Side-chain changes in a minibinder against a PhoU domain-containing protein

A methionine sits at the heart of this site, on a helix that also presents alanines and a leucine, with charged residues around the edges. The target is a PhoU domain-containing protein from Thermogemmatispora (the sequence may be just one domain of it), and the binder is a 78-residue miniprotein. All structures and effects described here are computed predictions for the interface, not measurements.

Target sequence: MCKREAEDFRSLRELQDKLVRLGILTDERLTRALKAVELFDPALAQTVLPADPTIASLQATIEDEVRAFLLEAEEMGDSTLRFLVSLPVLGSELRLLSEEAQELARLVVWLSSSTAQVGQADGKAGQWPPALAGQGEQLLTFGRQISASAMALALALAEQDTQGAQRLWRQQRRLQHELTRLQRSLLLTMPAGALTSTGTNATAQPWIAYLSALALLLKRISSHAATLCERLIFVVEGVRSMRMLQRLEARLLVDRCHEPAQ

Starting binder: MTDEEFVKDLAESIPDGSPFGKEKRAYLRPYAQLNKERDEAIASGDKKREQEVTDRIEQILYLIYNLKKDYDEDQAKK

Modelled complex:
Amino acid sequence: MCKREAEDFRSLRELQDKLVRLGILTDERLTRALKAVELFDPALAQTVLPADPTIASLQATIEDEVRAFLLEAEEMGDSTLRFLVSLPVLGSELRLLSEEAQELARLVVWLSSSTAQVGQADGKAGQWPPALAGQGEQLLTFGRQISASAMALALALAEQDTQGAQRLWRQQRRLQHELTRLQRSLLLTMPAGALTSTGTNATAQPWIAYLSALALLLKRISSHAATLCERLIFVVEGVRSMRMLQRLEARLLVDRCHEPAQ
Amino acid sequence: MTDEEFVKDLAESIPDGSPFGKEKRAYLRPYAQLNKERDEAIASGDKKREQEVTDRIEQILYLIYNLKKDYDEDQAKK
């Protein structure tokens, strides 16, 4: 291996290592935020409210080093070009995921303040208004699945595991459909509860708003994870694999139309 | 069946060279490291760290269970 090829290989390895570190930091932030959701722990949520300056710095460094590499490159193979073109997208998506963790944290703090204002008991799991208990438990289950998915994504990035990324992509698409159905269920519950008693609206309304916003945030997180899976597959396997994913997405949507929800 | 028995079953049943093999190794490596970290937290009496690591182990076990389920389903189609 000539000296220039050895230096290019080291530079690309260092960029990959920075991407993996960004994935690990993002996973840690999401995990903490989702634990605060699960436990309804506003003190834990407050530790996630500030942006992580290391995440922002790593994203910026990746972008700068990609630009520097491209300015000095004389010739590069297709796989190196795909990697360099995809790094800013991967870095931006990981930073956006870390911002969703901050939004989850804000939601937990908001609920704590809102339930205190109406004199309701704190919003810990299992204390949902009875009409919302089913949706509440489903959302906690989806939150645990998303937390595990963030870990799986970081590991797939580290190993450049396209088969794992395809499995994860399918799981995220299914989860997005389930979250959409849950959002509809929350809407159907709200009109019935709103009309039946004077006290019911005051005590239930912060919970309905919380669960609706939580479902939306979880769906956004799942969408970013799916995008990250798509870009990872593109980096390793190329343009042909993107067309395969588009065909698989179309098939998945057709199959869901013919299968009952479970 | 214990978590250790289940993880051993996964390690033995999924070939390293299969399409699932890379993902298997990606989960088993951090599972082993996290168990070591939990043992260290217990020995030092750091309850907060112990709980944090236990939560991470539960996450990776969820991924391991889903991988095994999907692998078994894939084998049943053959």

The binder faces the target mainly with its second and third helices. Each variant makes one change to the working design, meaning the best design so far, and is compared with it.

A26S, in the binder's second helix, is expected to be a much stronger binder. The alanine only grazes target L155 and E159, and so does the serine, so the contacts don't explain the gain. A small hydroxyl may suit this border between hydrophobic and acidic surface. S26 goes into the working design.

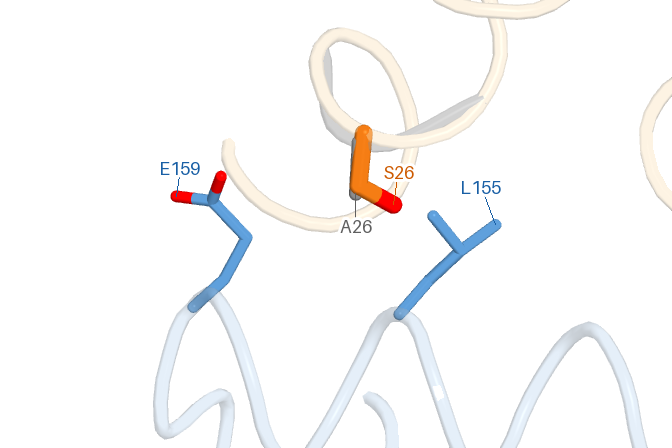
A26S beside target L155 and E159, with the old side chain in gray, the new one in orange and target residues in blue. In every panel, a dashed line is a polar contact in that particular model; some don't hold up in repeat predictions, and the text doesn't count them.

With K68Q, in the third helix, the modelled interaction stays about the same. Neither lysine nor glutamine makes lasting contact with the target, which probably explains why the charge matters so little. K68 stays.

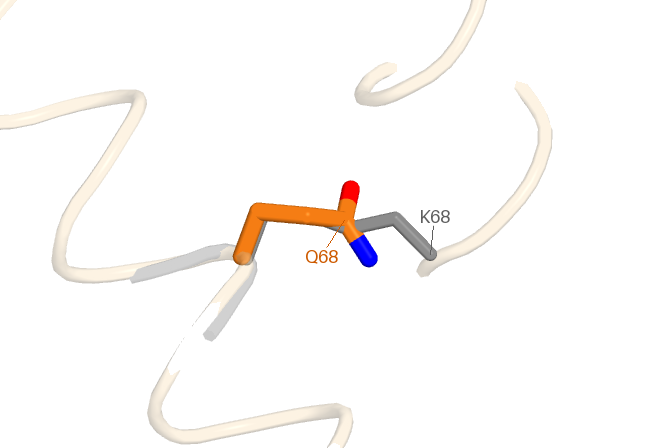
K68Q, with no target residue near enough to be drawn.

D70Q makes the design much less likely to bind, by the model. The aspartate lies against target R167 and forms a salt bridge with it. Glutamine still touches the arginine but has no charge to pair with it, and binder P19 also loses contact with target Q163. The acid seems valuable in this design, and it stays.

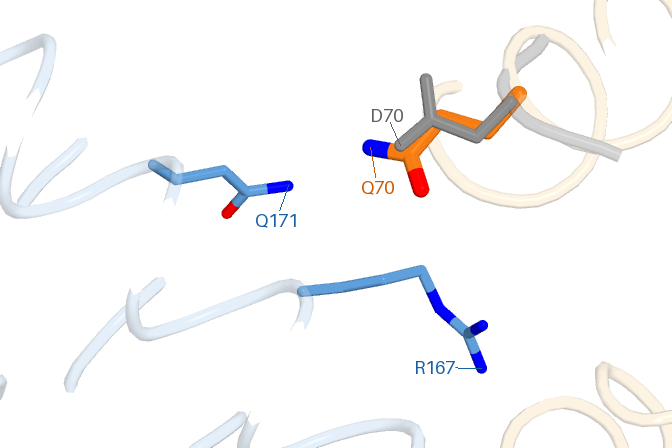
D70Q with target R167 and Q171.

E23P, in the second helix, gives a weaker modelled interaction. The glutamate has mixed surroundings, forming a salt bridge with target R167 while sitting near the like charge of target D161. Proline rests against target D161 and Q163 but offers R167 no polar partner, and binder F20 and D70 stop packing on that arginine. Removing the repulsion apparently isn't enough, so the change is dropped.

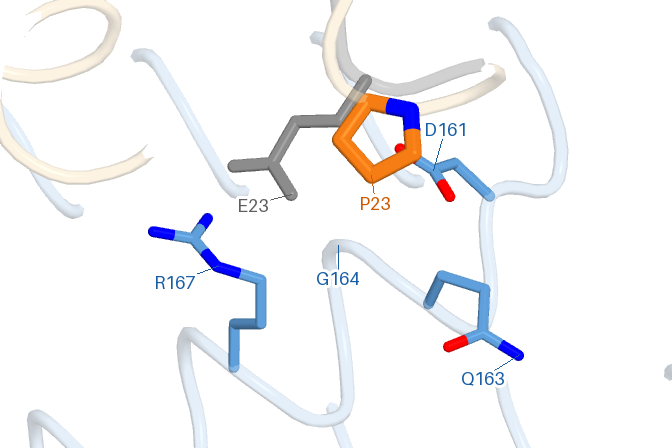
E23P with target D161, Q163, G164 and R167.

L63I is expected to bind about as well as the working design. The third-helix leucine covers target A148, M151 and A152. Isoleucine holds on to M151 and A152, while binder Q59 picks up the contact with A148. Other small gains and losses around the interface seem to cancel out, and L63 is retained.

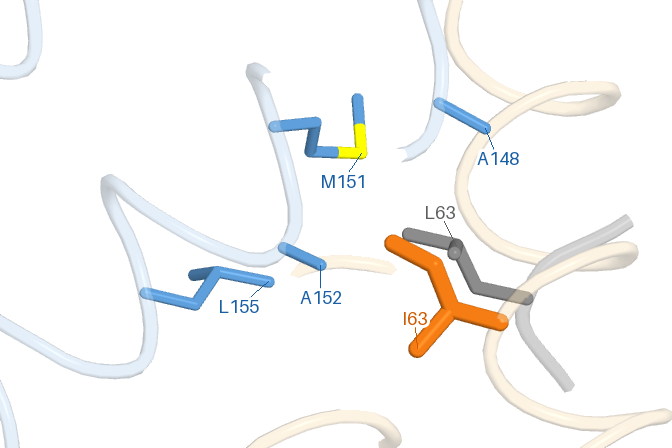
L63I with target A148, M151, A152 and L155.

One residue earlier, Y62M leaves the modelled interaction essentially unchanged. Tyrosine lies across target Q145 and A148, whereas methionine reaches R144 and Q145. This edge of the site appears to accept a large side chain with or without a ring. The working design keeps Y62.

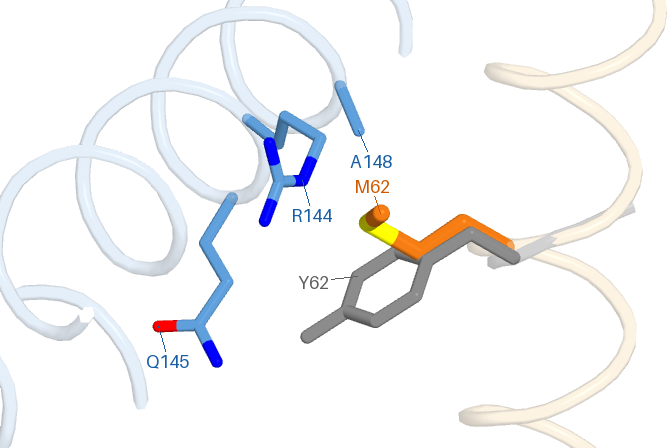
Y62M with target R144, Q145 and A148.

Y27W is expected to be a far weaker binder. The tyrosine, on the second helix, sits against target L155, and with tryptophan the model cannot place the binder reliably. There are no trustworthy new contacts to read, but the larger ring system may simply not fit. Y27 remains.

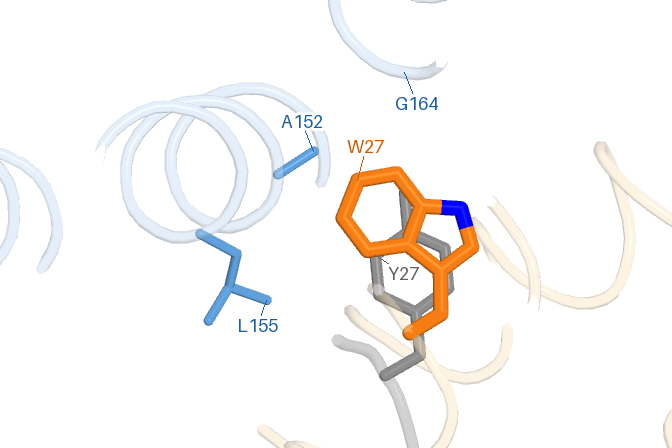
Y27W with target A152, L155 and G164.

With E23G, the modelled interaction gets much weaker. Glycine gives up the salt bridge to target R167 and only brushes D161, and binder F20 loses its contact with R167. New hydrogen bonds, from binder Y27 to R167 and from binder K22 to the target's Q160 backbone, don't compensate. Like proline, glycine has no polar side chain, and its flexibility may also loosen the helix. It is not kept.

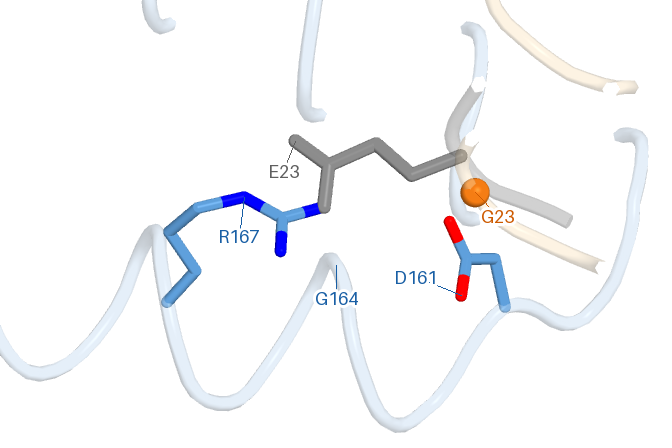
E23G with target D161, G164 and R167.

R56L, in the third helix, leaves the design far less likely to bind, by the model. The arginine forms a salt bridge with target D27, hydrogen bonds to T31 and lies against M151, tying two target helices together. The leucine variant has no dependable predicted binding position. Leucine could supply hydrophobic contact but none of the polar bonding, which is the likely problem. R56 stays.

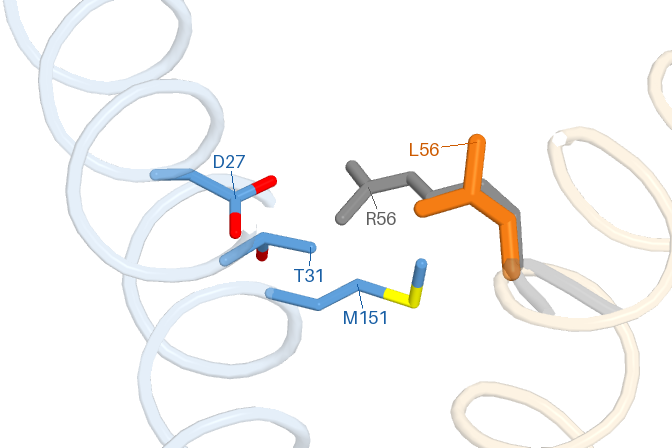
R56L laid onto the earlier design's pose, with target D27, T31 and M151.

For L67I, the modelled interaction is much weaker. This third-helix leucine packs against target R167, while isoleucine makes no consistent target contact, although binder E23 now touches target G164. Isoleucine branches closer to the backbone and may be the wrong shape to reach the arginine. The leucine is kept.

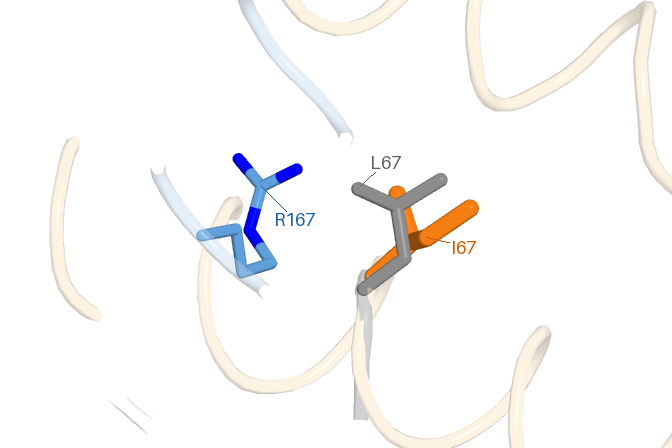
L67I with target R167.

R29W is expected to be a much weaker binder. The arginine, on the second helix, makes a salt bridge with target E159, and with tryptophan no reliable complex emerges. Either the lost charge or the added bulk could be responsible. The change is discarded.

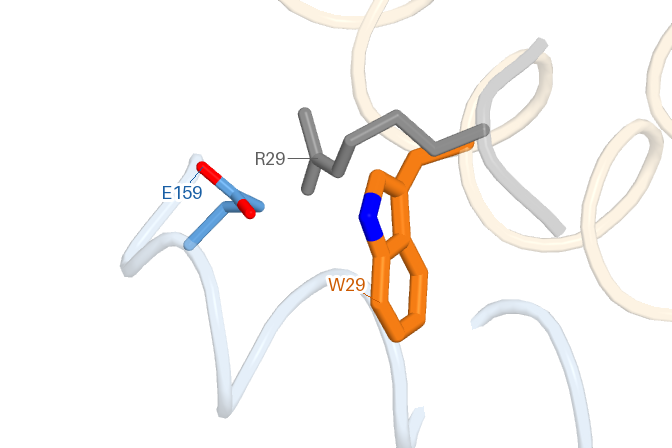
R29W laid onto the earlier design's pose, with target E159.

R29E likewise makes binding far less likely, by the model. It replaces the partner of target E159 with another acid, and again the binder's placement is uncertain. Since a bulky neutral residue and a smaller negative one both fare badly, the missing positive charge is the simplest shared explanation. R29 remains.

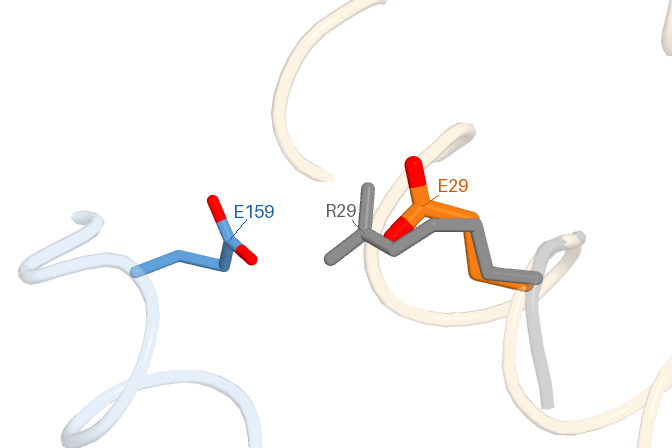
R29E laid onto the earlier design's pose, with target E159.

I60E weakens the modelled interaction sharply. The third-helix isoleucine rests on target M151, and the glutamate variant has no convincing docked arrangement. Burying a carboxylate against methionine would strip away its water without providing a partner, which plausibly accounts for the result. I60 stays.

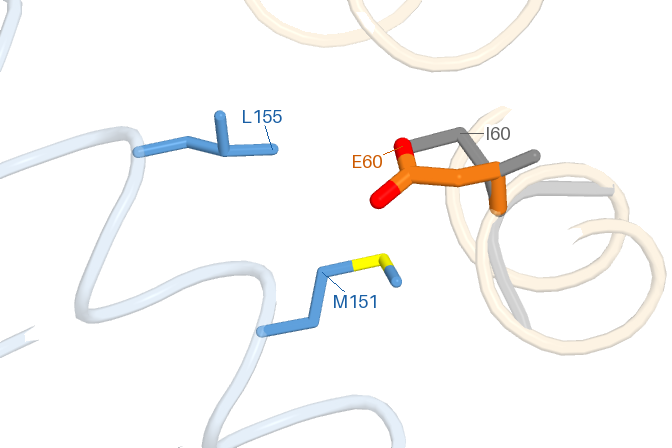
I60E laid onto the earlier design's pose, with target M151 and L155.

L63V is expected to be a weaker binder. Valine touches target A148, M151 and A152 just as leucine does, but the neighbours shift. Binder R56 comes off target M151 and binder K22 off target D161, while binder Q59 gains hydrogen bonds to target D27 and the S147 backbone. Isoleucine is tolerated here, so valine's smaller volume is a likelier cause than its branching. L63 is retained.

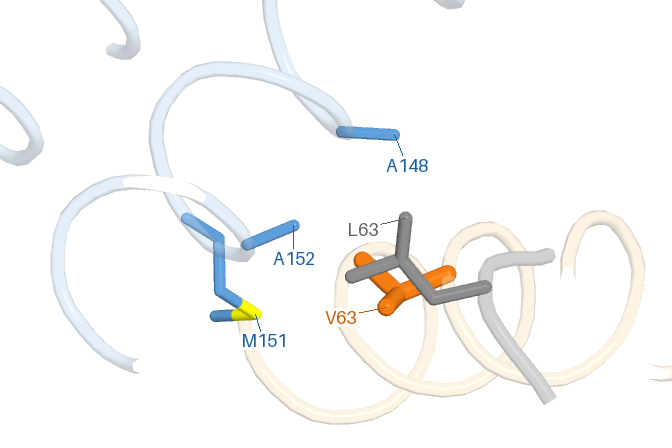
L63V with target A148, M151 and A152.

With E23S, the modelled interaction gets stronger. Where glutamate attracts target R167 but repels D161, serine hydrogen bonds to both, and the backbone of binder P19 gains a hydrogen bond to R167. This suggests that the position needs polar bonding without a negative charge, which neither proline nor glycine supplies through its side chain. Binder D70 loses its salt bridge to R167, so that pairing is apparently dispensable in the new arrangement. S23 joins S26 in the working design.

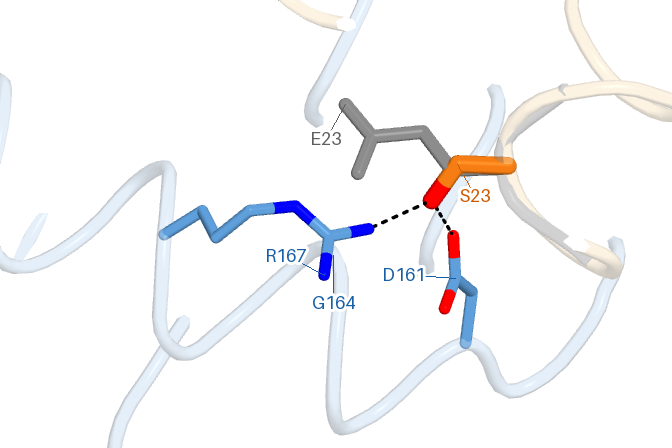
E23S with target D161, G164 and R167.

P30K, in the second helix, makes the design more likely to bind, by the model. Proline touches only target L155, whereas lysine reaches both L155 and M151. Its long hydrocarbon stem can cover hydrophobic surface while the charged tip stays in water, and removing a proline may also help the helix. Elsewhere, binder R56 settles against target T31, binder K22 hydrogen bonds to the target's Q160 backbone, and binder D70 leaves target R167. K30 is carried forward.

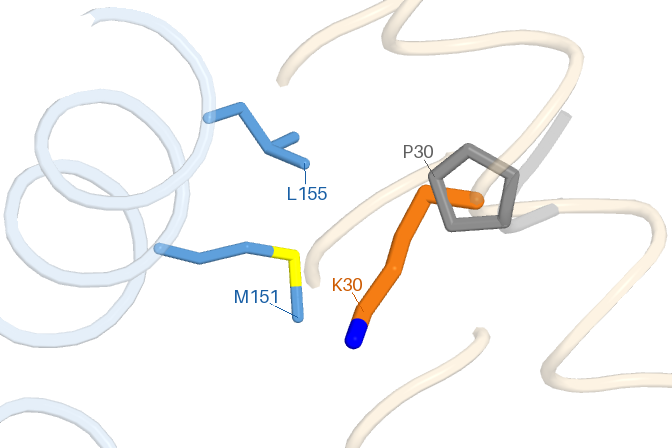
P30K with target M151 and L155.

K22E is expected to be a far weaker binder. The second-helix lysine hydrogen bonds to the backbone of target E159 and Q160 and lies against D161. With glutamate, the model finds no trustworthy way to dock the binder. A carboxylate cannot donate those hydrogen bonds and would probably be repelled by the nearby acids. K22 stays.

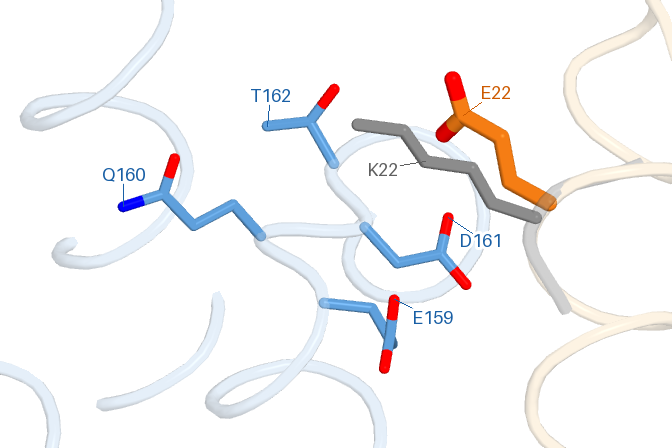
K22E laid onto the earlier design's pose, with target E159, Q160, D161 and T162.

K30H makes little difference to the modelled interaction. Histidine lies against target M151 and L155 as lysine does, suggesting that covering this surface matters more than carrying a full positive charge. The working design keeps K30.

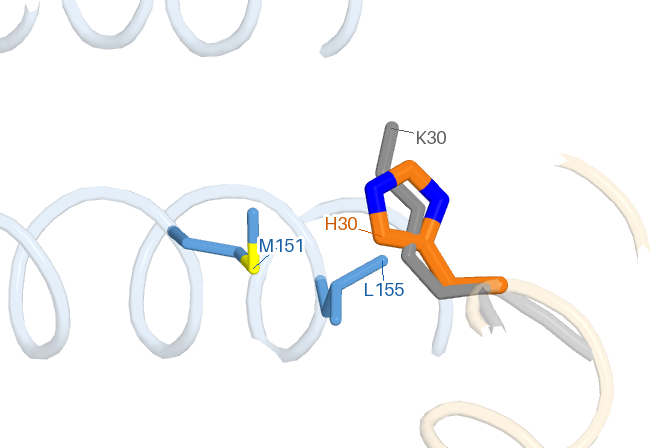
K30H with target M151 and L155.

The best design overall combines A26S, E23S and P30K, all in the second helix. It is expected to be a much stronger binder than the starting design, and its interface is predicted with confidence.

Final binder: MTDEEFVKDLAESIPDGSPFGKSKRSYLRKYAQLNKERDEAIASGDKKREQEVTDRIEQILYLIYNLKKDYDEDQAKK

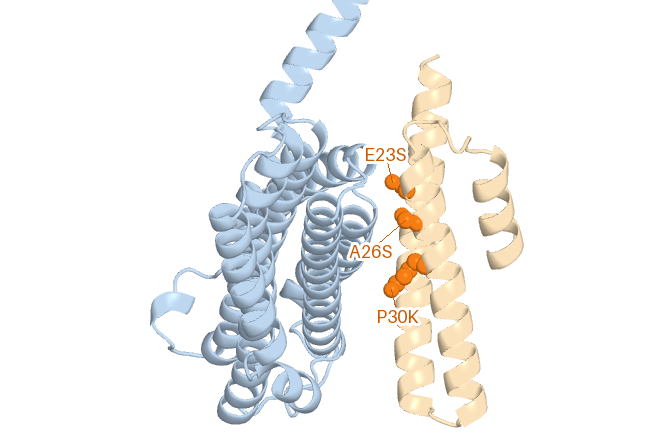
The whole final complex, with the target in pale blue, the binder in pale orange and side chains that differ from the start as orange spheres.

For this target, the predictions favor a well-fitted cover over the hydrophobic patch of A148, M151, A152 and L155. On the binder, that means a hydrophobic residue such as isoleucine at 60, leucine or isoleucine at 63, tyrosine at 27, and lysine or histidine at 30. Position 62 takes tyrosine or methionine. Avoid an acid at 60, shrinking 63 to valine, or enlarging 27 to tryptophan.

Around that patch, the predictions favor positive side chains facing the target's acids: binder R56 at target D27 and T31, binder R29 at target E159, and binder K22 at the target's E159 to D161 stretch. Avoid reversing the charge at 22 or 29, or putting a hydrophobic residue at 29 or 56. Between target D161 and R167, the model prefers a small, neutral hydrogen-bonding serine at binder position 23 over glutamate, proline or glycine. It also favors serine at 26, for reasons that remain unclear. Near target R167, binder position 67 does better with leucine than isoleucine, and position 70 with aspartate than glutamine, although both comparisons come from a design that still has E23.